Substitutions in a minibinder against metalloproteinase inhibitor 2-like

A phenylalanine stood out from a loop of the target, metalloproteinase inhibitor 2-like, followed in the chain by a proline, two cysteines and a methionine. The second and third helices of a 66-residue minibinder lay against this largely nonpolar stretch and the surface beside it. All structures and binding effects described here were predicted by a model, and none was measured in an experiment.

Target sequence: MSWKNFVLPLLLLCLWGPCEEGAQACTCFPMHPQAVYCQADAVVIKAKVVGVTPGTEGRLTKYDINLIETFKGAEKLFTAIYTGPNPAACGVTLTKGVEYLLMGRPDSNASLHVHLCDFYQPWDDLSNKQRDVLYHYGEGCDCTIKTCFSFPCCMTVPTECLWTDFLPKMSNGDQAQNFACIKKRGGSCAWYEGVAHNHRDDLPGHEMETNQ

Starting binder: SKEEAIKKYEKLLEEMKEEKKKNPNGKLTEEEVESYKKKASKIYIKSDDQELFTKIQYKMLEIVKQ

In silico complex, binder last:
């Protein structure tokens, strides 16, 4: 009979089988947390994880949450977030009883999804400077954070902030943790370093004031 | 200040030239170059002077290539 019958089944296997398995590891392009915040459909919240329904290869993991604060996004009382069932499917791993800063996106049903390449952190692991810059991220969504992978890395327009944490083989990400790129009055952008707000730990002679 | 950043950059460039002379082949190692890039980035973060940082990057590249 025809060689077309052999070729057609092989092409169908290529189109359906390998493409549908989704067995590839999760790979993320480095993104400054502010760049995640500034995505047009981003939802940014503080929430406590109160339950988990583990996912499988056909089902997302569901985390039940108590919403504490909304930093960005529609006024909606989210009671859960959804993620991949494991890290290879870009799922995040959250701990029951822990409060998190979460950045994610709604799906078509307005369910909030958090991806491994988004941003999430235990709230108590955020420094005071990180907590301050979170409130300034919105001031720089018209700016561009330019990632510097090598020298030379130069500003091409005044609305760029040079992100140099990646130079060279950086590990701790000082600009990612403690800085926001914000728009100045003249229309240019610059790095704003977060301010450590007053925290009343009872060490003698060591108090910081807050404006709240 | 800009003046303080310039002084720190000039000290860094001098250290690069001296370290280069100490090496047997007259060239900085990859590890040394990466260490100096990290130091320059720390100076940039505190000064936020992108034009100065651009100039320093090109001066550092010249030292590496010589």
């Amino acid at each position: 009979m025809s060689w077309k019958n052999f070729v057609l089944p092989l092409l169908l296997l290529c189109l359906w089988g390998p493409c549908e398995e989704g067995a590839q590891a999760c790979t993320c392009f480095p993104m400054h947390p502010q760049a995640v915040y500034c995505q047009a459909d981003a939802v940014v919240i503080k929430a406590k994880v109160v339950g988990v329904t583990p996912g499988t290869e056909g089902r997302l993991t569901k985390y039940d949450i108590n919403l504490i604060e909304t930093f960005k996004g529609a006024e909606k009382l989210f009671t859960a977030i959804y993620t991949g069932p494991n890290p290879a499917a870009c799922g995040v791993t959250l701990t029951k009883g822990v409060e998190y800063l979460l950045m994610g996106r709604p799906d078509s049903n307005a369910s909030l999804h958090v991806h491994l390449c988004d941003f999430y952190q235990p709230w108590d692991d955020l420094s005071n400077k990180q907590r301050d810059v979170l409130y300034h991220y919105g001031e720089g969504c018209d700016c561009t954070i330019k990632t510097c992978f090598s020298f030379p890395c130069c500003m091409t327009v005044p609305t760029e902030c040079l992100w140099t944490d990646f130079l060279p083989k950086m590990s701790n990400g000082d600009q990612a943790q403690n800085f926001a790129c914000i728009k100045k009055r003249g229309g240019s952008c610059a790095w704003y370093e977060g301010v450590a707000h007053n925290h009343r730990d009872d060490l003698p002679g060591h108090e910081m004031e807050t404006n709240q | 200040s800009k003046e303080e950043a310039i002084k720190k950059y000039e000290k860094l460039l001098e250290e690069m030239k001296e370290e280069k002379k100490k090496n047997p082949n007259g060239k900085l190692t990859e590890e040394e170059v990466e260490s100096y890039k990290k130091k320059a980035s720390k100076i940039y973060i505190k000064s936020d002077d992108q034009e100065l940082f651009t100039k320093i990057q090109y001066k550092m590249l010249e030292i590496v290539k010589q």

At the start, binder residues K37, F53, Q57, M60 and L61 surrounded that phenylalanine, the target's F151. The binder's Q50 hydrogen-bonded to the backbone of the target's E160 and L162, and its D48 rested against the target's W191. This design was the first running best.

Step 1 made S41D+Q57L+L61Y, and against the running best the variant lost on predicted affinity. The model could not place it reliably, so only the old contacts offered clues. Q57 had hydrogen-bonded to the backbone of the target's C153, which a leucine side chain cannot do, although the other substitutions may also have cost something.

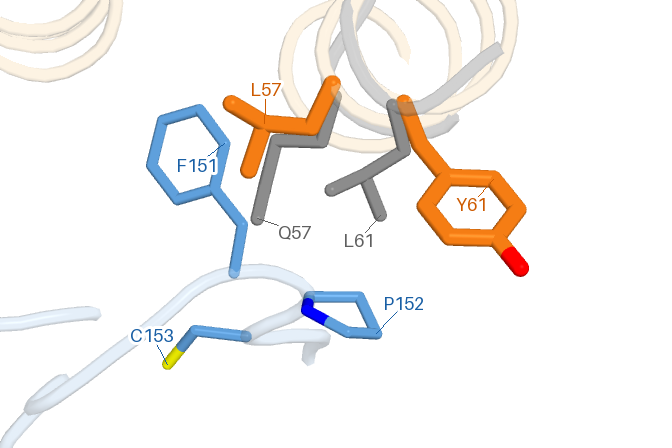
Q57L+L61Y laid onto the earlier pose near the target's F151, P152 and C153, with old side chains gray, new ones orange and target residues blue. These views use one predicted model apiece and draw its polar contacts as dashes; the text follows the consensus of the predictions, so the two can differ.

Step 2 made K37Q+S41R, and modelled binding moved upward from the running best. S41 had only grazed the target's T164 and L167, whereas the longer, positively charged arginine hydrogen-bonded to T164 and formed salt bridges with the target's D165 and D174. Q37 kept the contact with the target's F151 and added P168. Charge pairing was a plausible source of the gain, though neither substitution was tested alone. Both were carried forward.

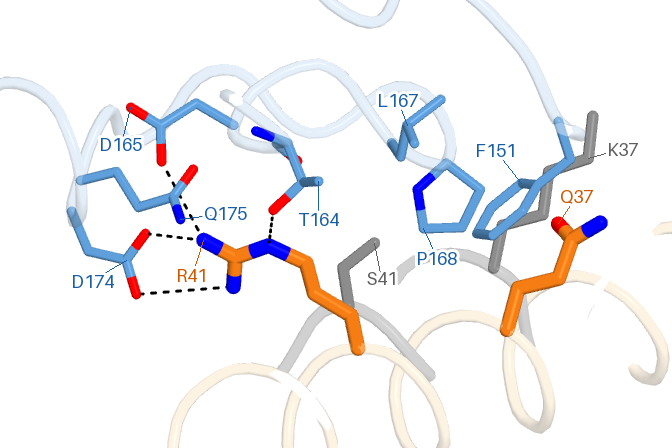
K37Q+S41R beside the target's F151, T164, D165, P168 and D174.

With D48N+F53L+Y58K in step 3, the binder was expected to bind less tightly than the running best. N48 gained a hydrogen bond to the backbone of the target's W191. However, L53 lost the phenylalanine's contact with the target's F151, and K58 only brushed C154 where tyrosine had covered both P152 and C154. Removing two aromatic rings probably outweighed the new bond, and the variant was dropped.

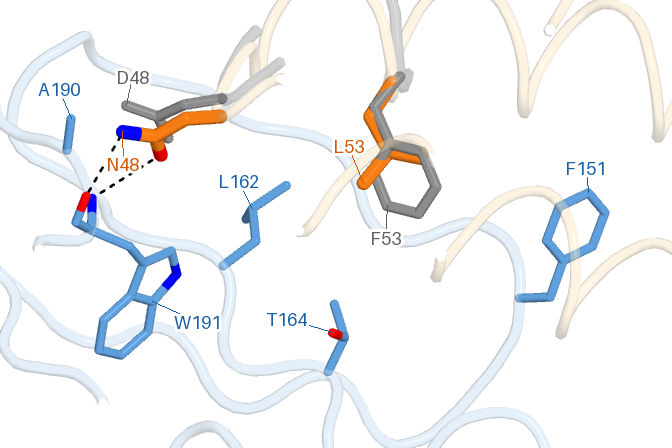
D48N+F53L with the target's F151, L162, A190 and W191.

In step 4, R41K+Q50Y+Y58F lost heavily to the running best on predicted affinity. No dependable complex emerged. Q50 had fitted against the target's M155, C161 and L162 while bonding to the strand backbone, a role that suits a slim amide better than a bulky ring. Lysine may also have failed to reproduce the hydrogen bonds of R41.

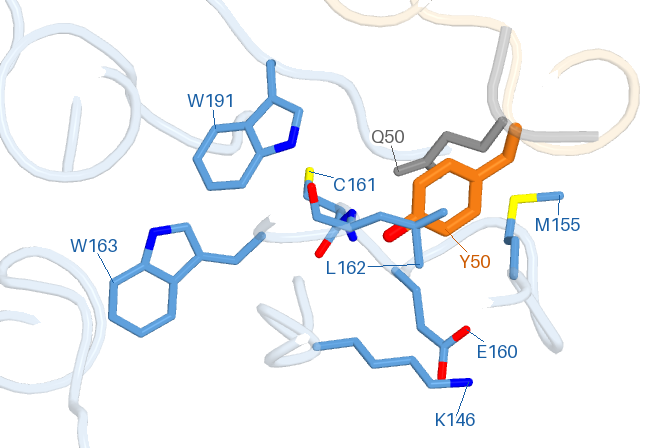
Q50Y laid onto the earlier pose among the target's M155, E160, C161 and L162.

After E34R+Y44F in step 5, computed binding fell far below the running best, and the binder's position became uncertain. Y44 had hydrogen-bonded to the target's W191 and L162 backbone, and phenylalanine lacks the hydroxyl for this, so it may have left a large ring against unpaired polar groups. E34 had touched the target's P168, and an arginine there may have been repelled by the adjacent K169.

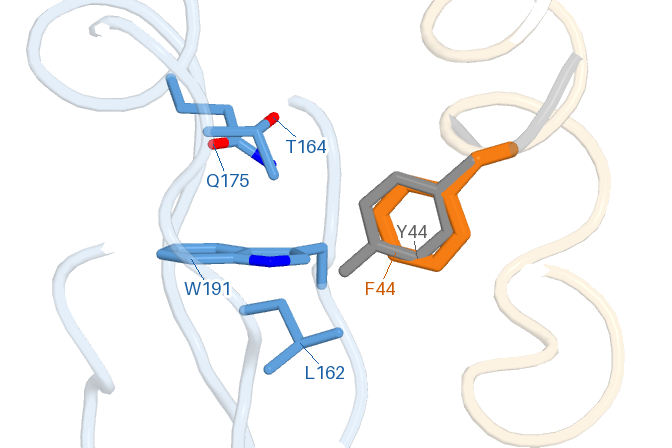
Y44F superimposed on the earlier pose near the target's L162, T164 and W191.

Step 6 introduced I45R+E51A+F53L, and the binder was expected to bind much less tightly than the running best. Its new contacts could not be established. I45 had lain against the target's Q175 and F179, where a long charged side chain might fit poorly, and F53L again removed a ring from beside the target's F151.

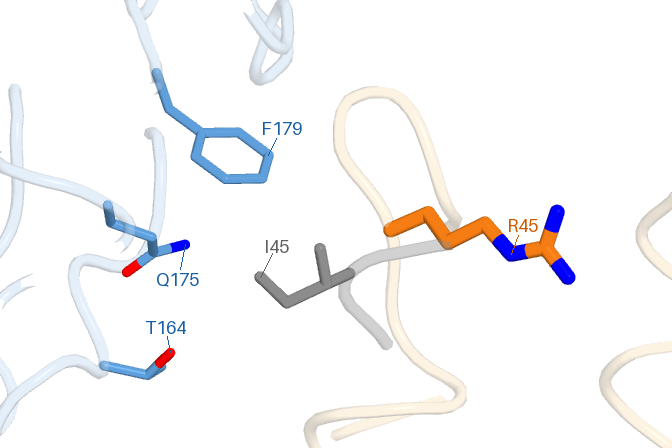
I45R laid onto the earlier pose beside the target's T164, Q175 and F179.

Step 7 made E34P+K38F, which roughly tied with the running best on predicted affinity. Both old side chains had touched the target's P168, while P34 now met its K169 and F38 its M170. One set of loop contacts appeared to have been traded for another of similar worth, and the running best stayed in place.

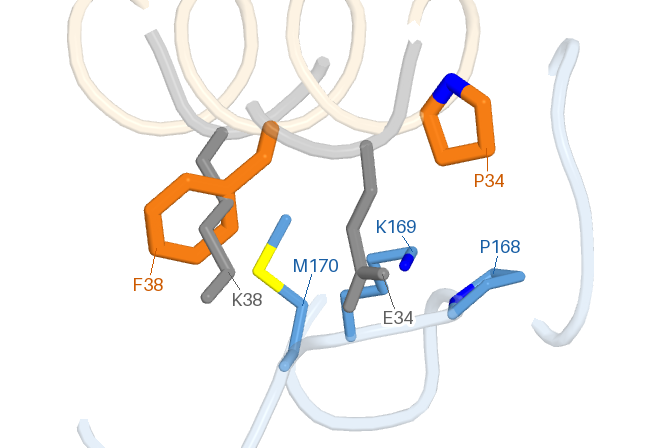
E34P+K38F along the target's P168, K169 and M170.

In step 8, Q57E+Y58L sent modelled binding sharply downward from the running best, leaving no trustworthy arrangement of the two chains. Q57 and Y58 had together covered the target's loop from F151 to C154. Glutamate brought a charge to this nonpolar surface and could not donate a hydrogen bond as glutamine can, while leucine offered less surface than tyrosine. Either could have explained the loss.

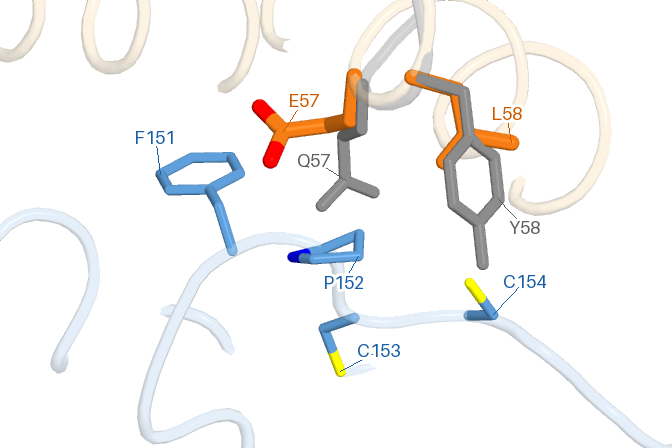
Q57E+Y58L superimposed on the earlier pose along the target's F151, P152, C153 and C154.

With K38V+Y44N+D48N in step 9, the binder was expected to bind far more tightly than the running best. V38 kept the contact with the target's P168, and N48 exchanged a contact with A190 for a hydrogen bond to the W191 backbone. The small N44 hardly reached the target, so the tyrosine's hydrogen bonds had proved dispensable in this combination. Elsewhere, the binder's F53 gained a contact with the target's L162, and R41 gave up bonds to T164 and D165 for one to the L167 backbone. Removing two charges from the interface may have helped, but the contacts did not account for so large a gain. All three substitutions were carried forward.

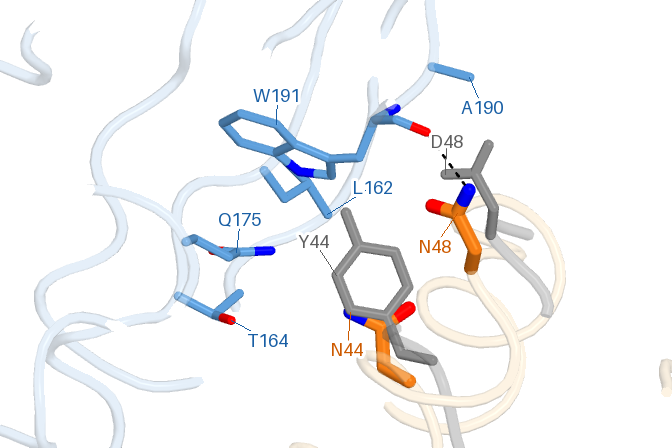
Y44N+D48N with the target's L162, T164, A190 and W191.

Step 10 made E34Y+E51K, and against the new running best it won on predicted affinity. E34 had formed a salt bridge with the target's K169. Tyrosine instead laid its ring against F151 and K169 and hydrogen-bonded to the target's L167 backbone, while R41 recovered its bonds to T164 and D165. Position 51 touched the target's M155 both before and after, which made Y34 the likelier contributor without isolating it. Both substitutions were kept.

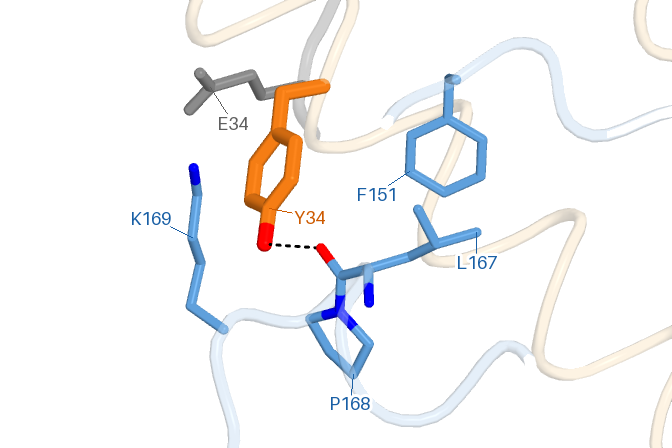
E34Y beside the target's F151, L167, P168 and K169.

After Y34H+I45L in step 11, computed binding dropped far below the running best, and the model found no convincing placement. Histidine may have been too short to span the target's F151 and L167 backbone as tyrosine had. Leucine, branched differently from isoleucine, may also have disturbed the contact with the target's Q175.

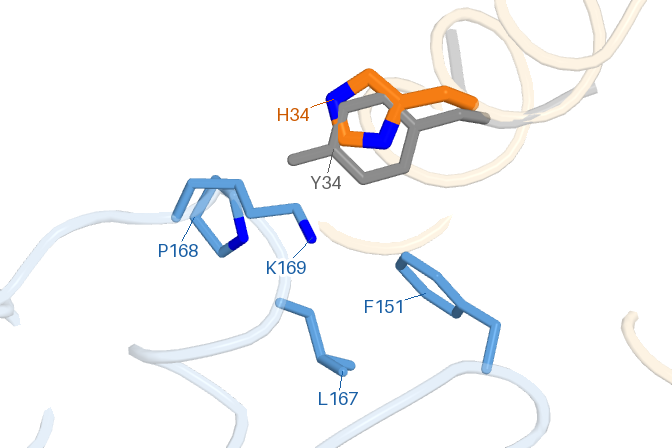
Y34H laid onto the earlier pose near the target's F151, L167 and K169.

Step 12 introduced Y58Q+L61I, with which the binder was expected to bind much more weakly than the running best. No reliable structure resulted. Y58 had rested on the target's C154 and L61 on its P152, so a polar amide and a β-branched side chain probably covered this nonpolar loop less well.

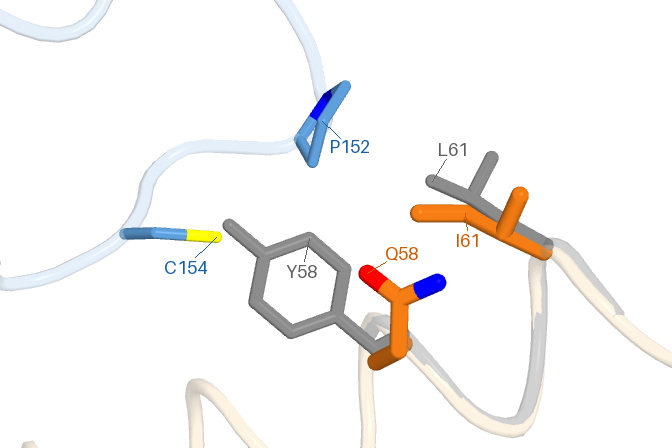
Y58Q+L61I superimposed on the earlier pose at the target's P152 and C154.

In step 13, Q37F+N48L lost to the running best by a wide margin on predicted affinity, and its binding geometry was unresolved. A leucine side chain could not replace the hydrogen bond from N48 to the target's W191 backbone. Phenylalanine at position 37 may also have crowded the target's F151, which glutamine had already touched.

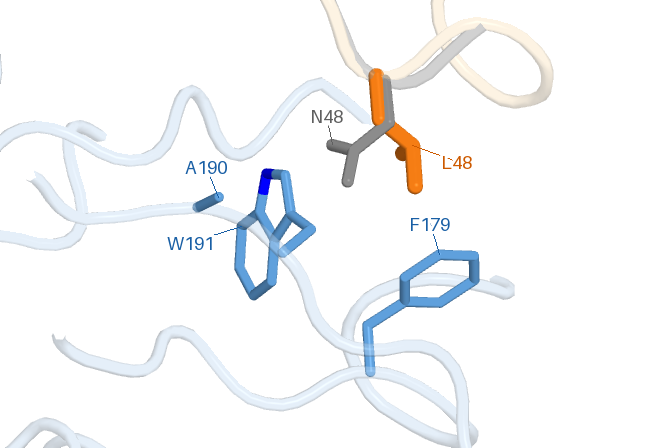
N48L laid onto the earlier pose near the target's F179, A190 and W191.

Step 14 made Y34R+V38L+F53Y, and modelled binding moved steeply downward from the running best. The new contacts were too uncertain to read. Y34 and V38 had both pressed on the target's F151, and F53 on its L162. Losing the ring at 34, enlarging 38 or adding a hydroxyl at 53 could each have spoiled a close nonpolar fit.

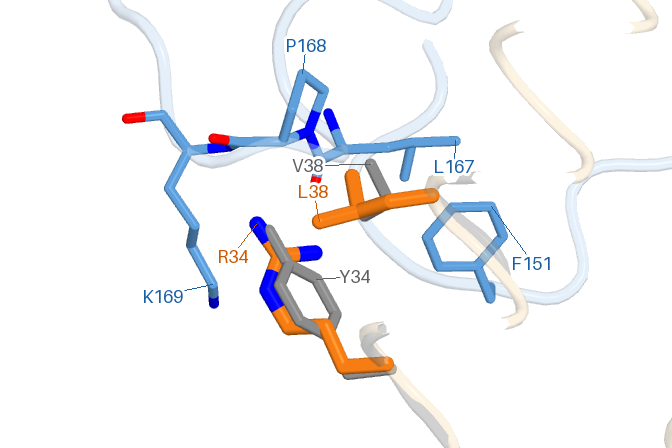
Y34R+V38L superimposed on the earlier pose beside the target's F151, P168 and K169.

With Q37P+K51M+F53V in step 15, the binder was expected to bind far less tightly than the running best, and it could not be positioned with confidence. Proline lacks the backbone amide hydrogen that a helix uses and may have distorted the second helix near the target's F151. Valine was probably too short to reach the target's L162 as F53 had.

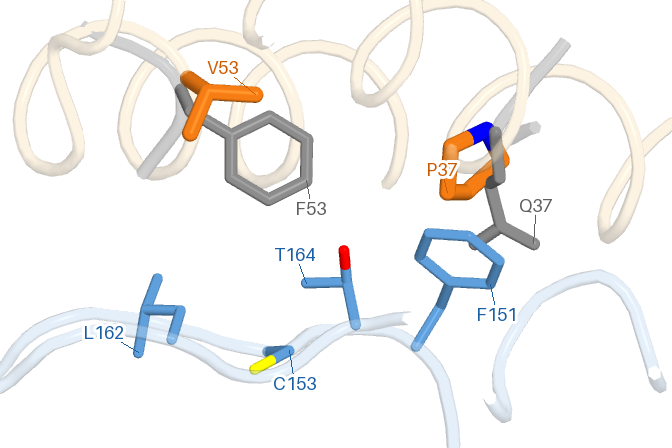
Q37P+F53V laid onto the earlier pose with the target's F151, C153, L162 and T164.

Step 16 restored two starting residues through R41S+K51E and came out about level with the running best on predicted affinity. Serine lost the arginine's bonds to the target's T164 and D165 but touched F151 and M170, while E51 stayed against M155. The binder's K42 also met M170, and its Y34 gained a hydrogen bond to the target's P168 backbone. These contacts may have compensated, which suggested that the salt bridge was not essential here. The variant was not adopted.

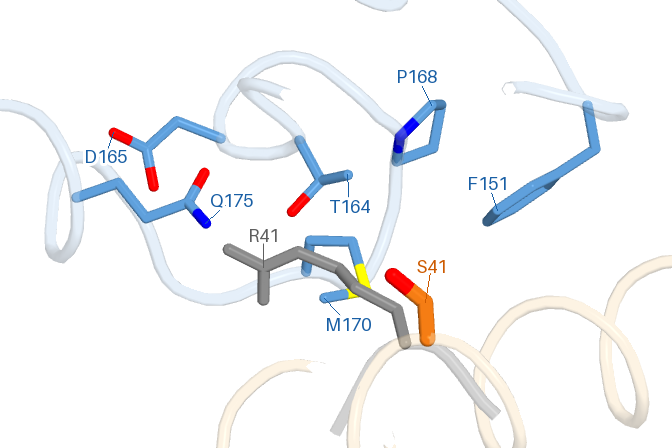
R41S among the target's F151, T164, D165 and M170.

After R41P+L61M in step 17, computed binding lay far below the running best. P41 touched the target's F151 and M170, as serine had, and M61 kept the contact with P152, but the binder shifted on the target. Since serine had been tolerated, distortion of the helix by proline was a likelier cause than loss of the arginine alone, though L61M could not be excluded.

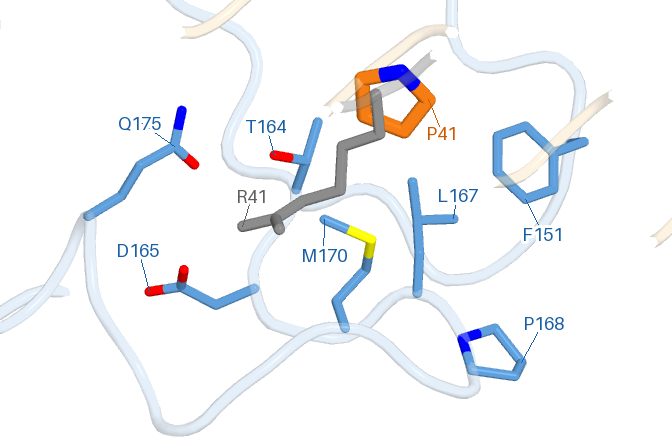
R41P among the target's F151, T164, D165 and M170.

Step 18 made Q37Y+R41I, and the binder was expected to bind less tightly than the running best. Y37 still touched the target's F151. I41 met T164 and M170 without the arginine's polar bonds, and the binder's V38 and I45 lost their contacts with the target's P168 and Q175. The serine variant had suffered similar losses but gained contacts at other positions, and the absence of such gains here may have made the difference.

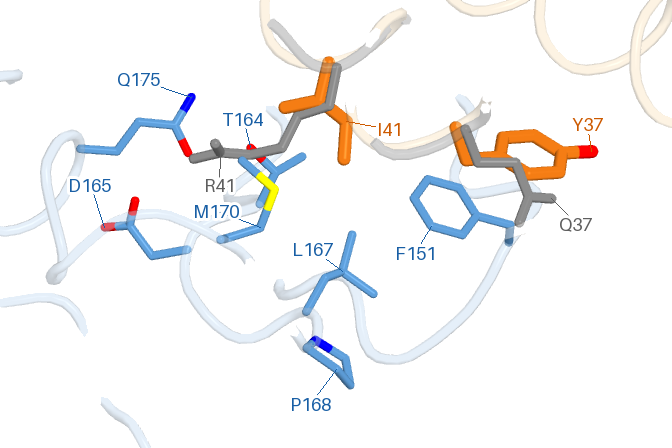
Q37Y+R41I with the target's F151, T164, D165, P168 and M170.

The best design overall was therefore the one from step 10, carrying E34Y+Q37K's reverse, K37Q, together with K38V+S41R+Y44N+D48N+E51K. It was predicted to bind far better than the starting design, and its interface was modelled with confidence.

Final binder: SKEEAIKKYEKLLEEMKEEKKKNPNGKLTEEEVYSYQVKARKINIKSNDQKLFTKIQYKMLEIVKQ

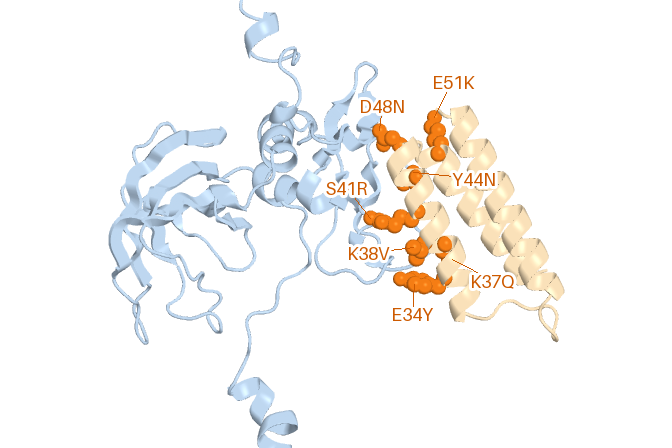
The whole final complex, with the target pale blue, the binder pale orange and side chains that differ from the start as orange spheres.

The predictions favored a binder that covered the target's nonpolar loop and hydrogen-bonded to the backbone around it. On the second helix, this meant tyrosine at 34, glutamine at 37 and a compact valine at 38 around the target's F151, with isoleucine at 45 against Q175. Arginine at 41 suited the target's T164 and D165, although serine was tolerated in one combination, and position 44 could be small and polar. Neutral amides at binder positions 48, 50 and 57 bonded to the target's backbone at W191, at E160 and L162, and at C153, respectively. Phenylalanine at 53, tyrosine at 58 and leucine at 61 covered the target's L162, C154 and P152.

The predictions went against variants that replaced those three amides with nonpolar, bulky or charged side chains, removed the rings at 53 or 58, put arginine or histidine at 34, or placed proline at 37 or 41. Because every substitution came in company with others, these preferences were inferred from combinations and were less certain for any single position.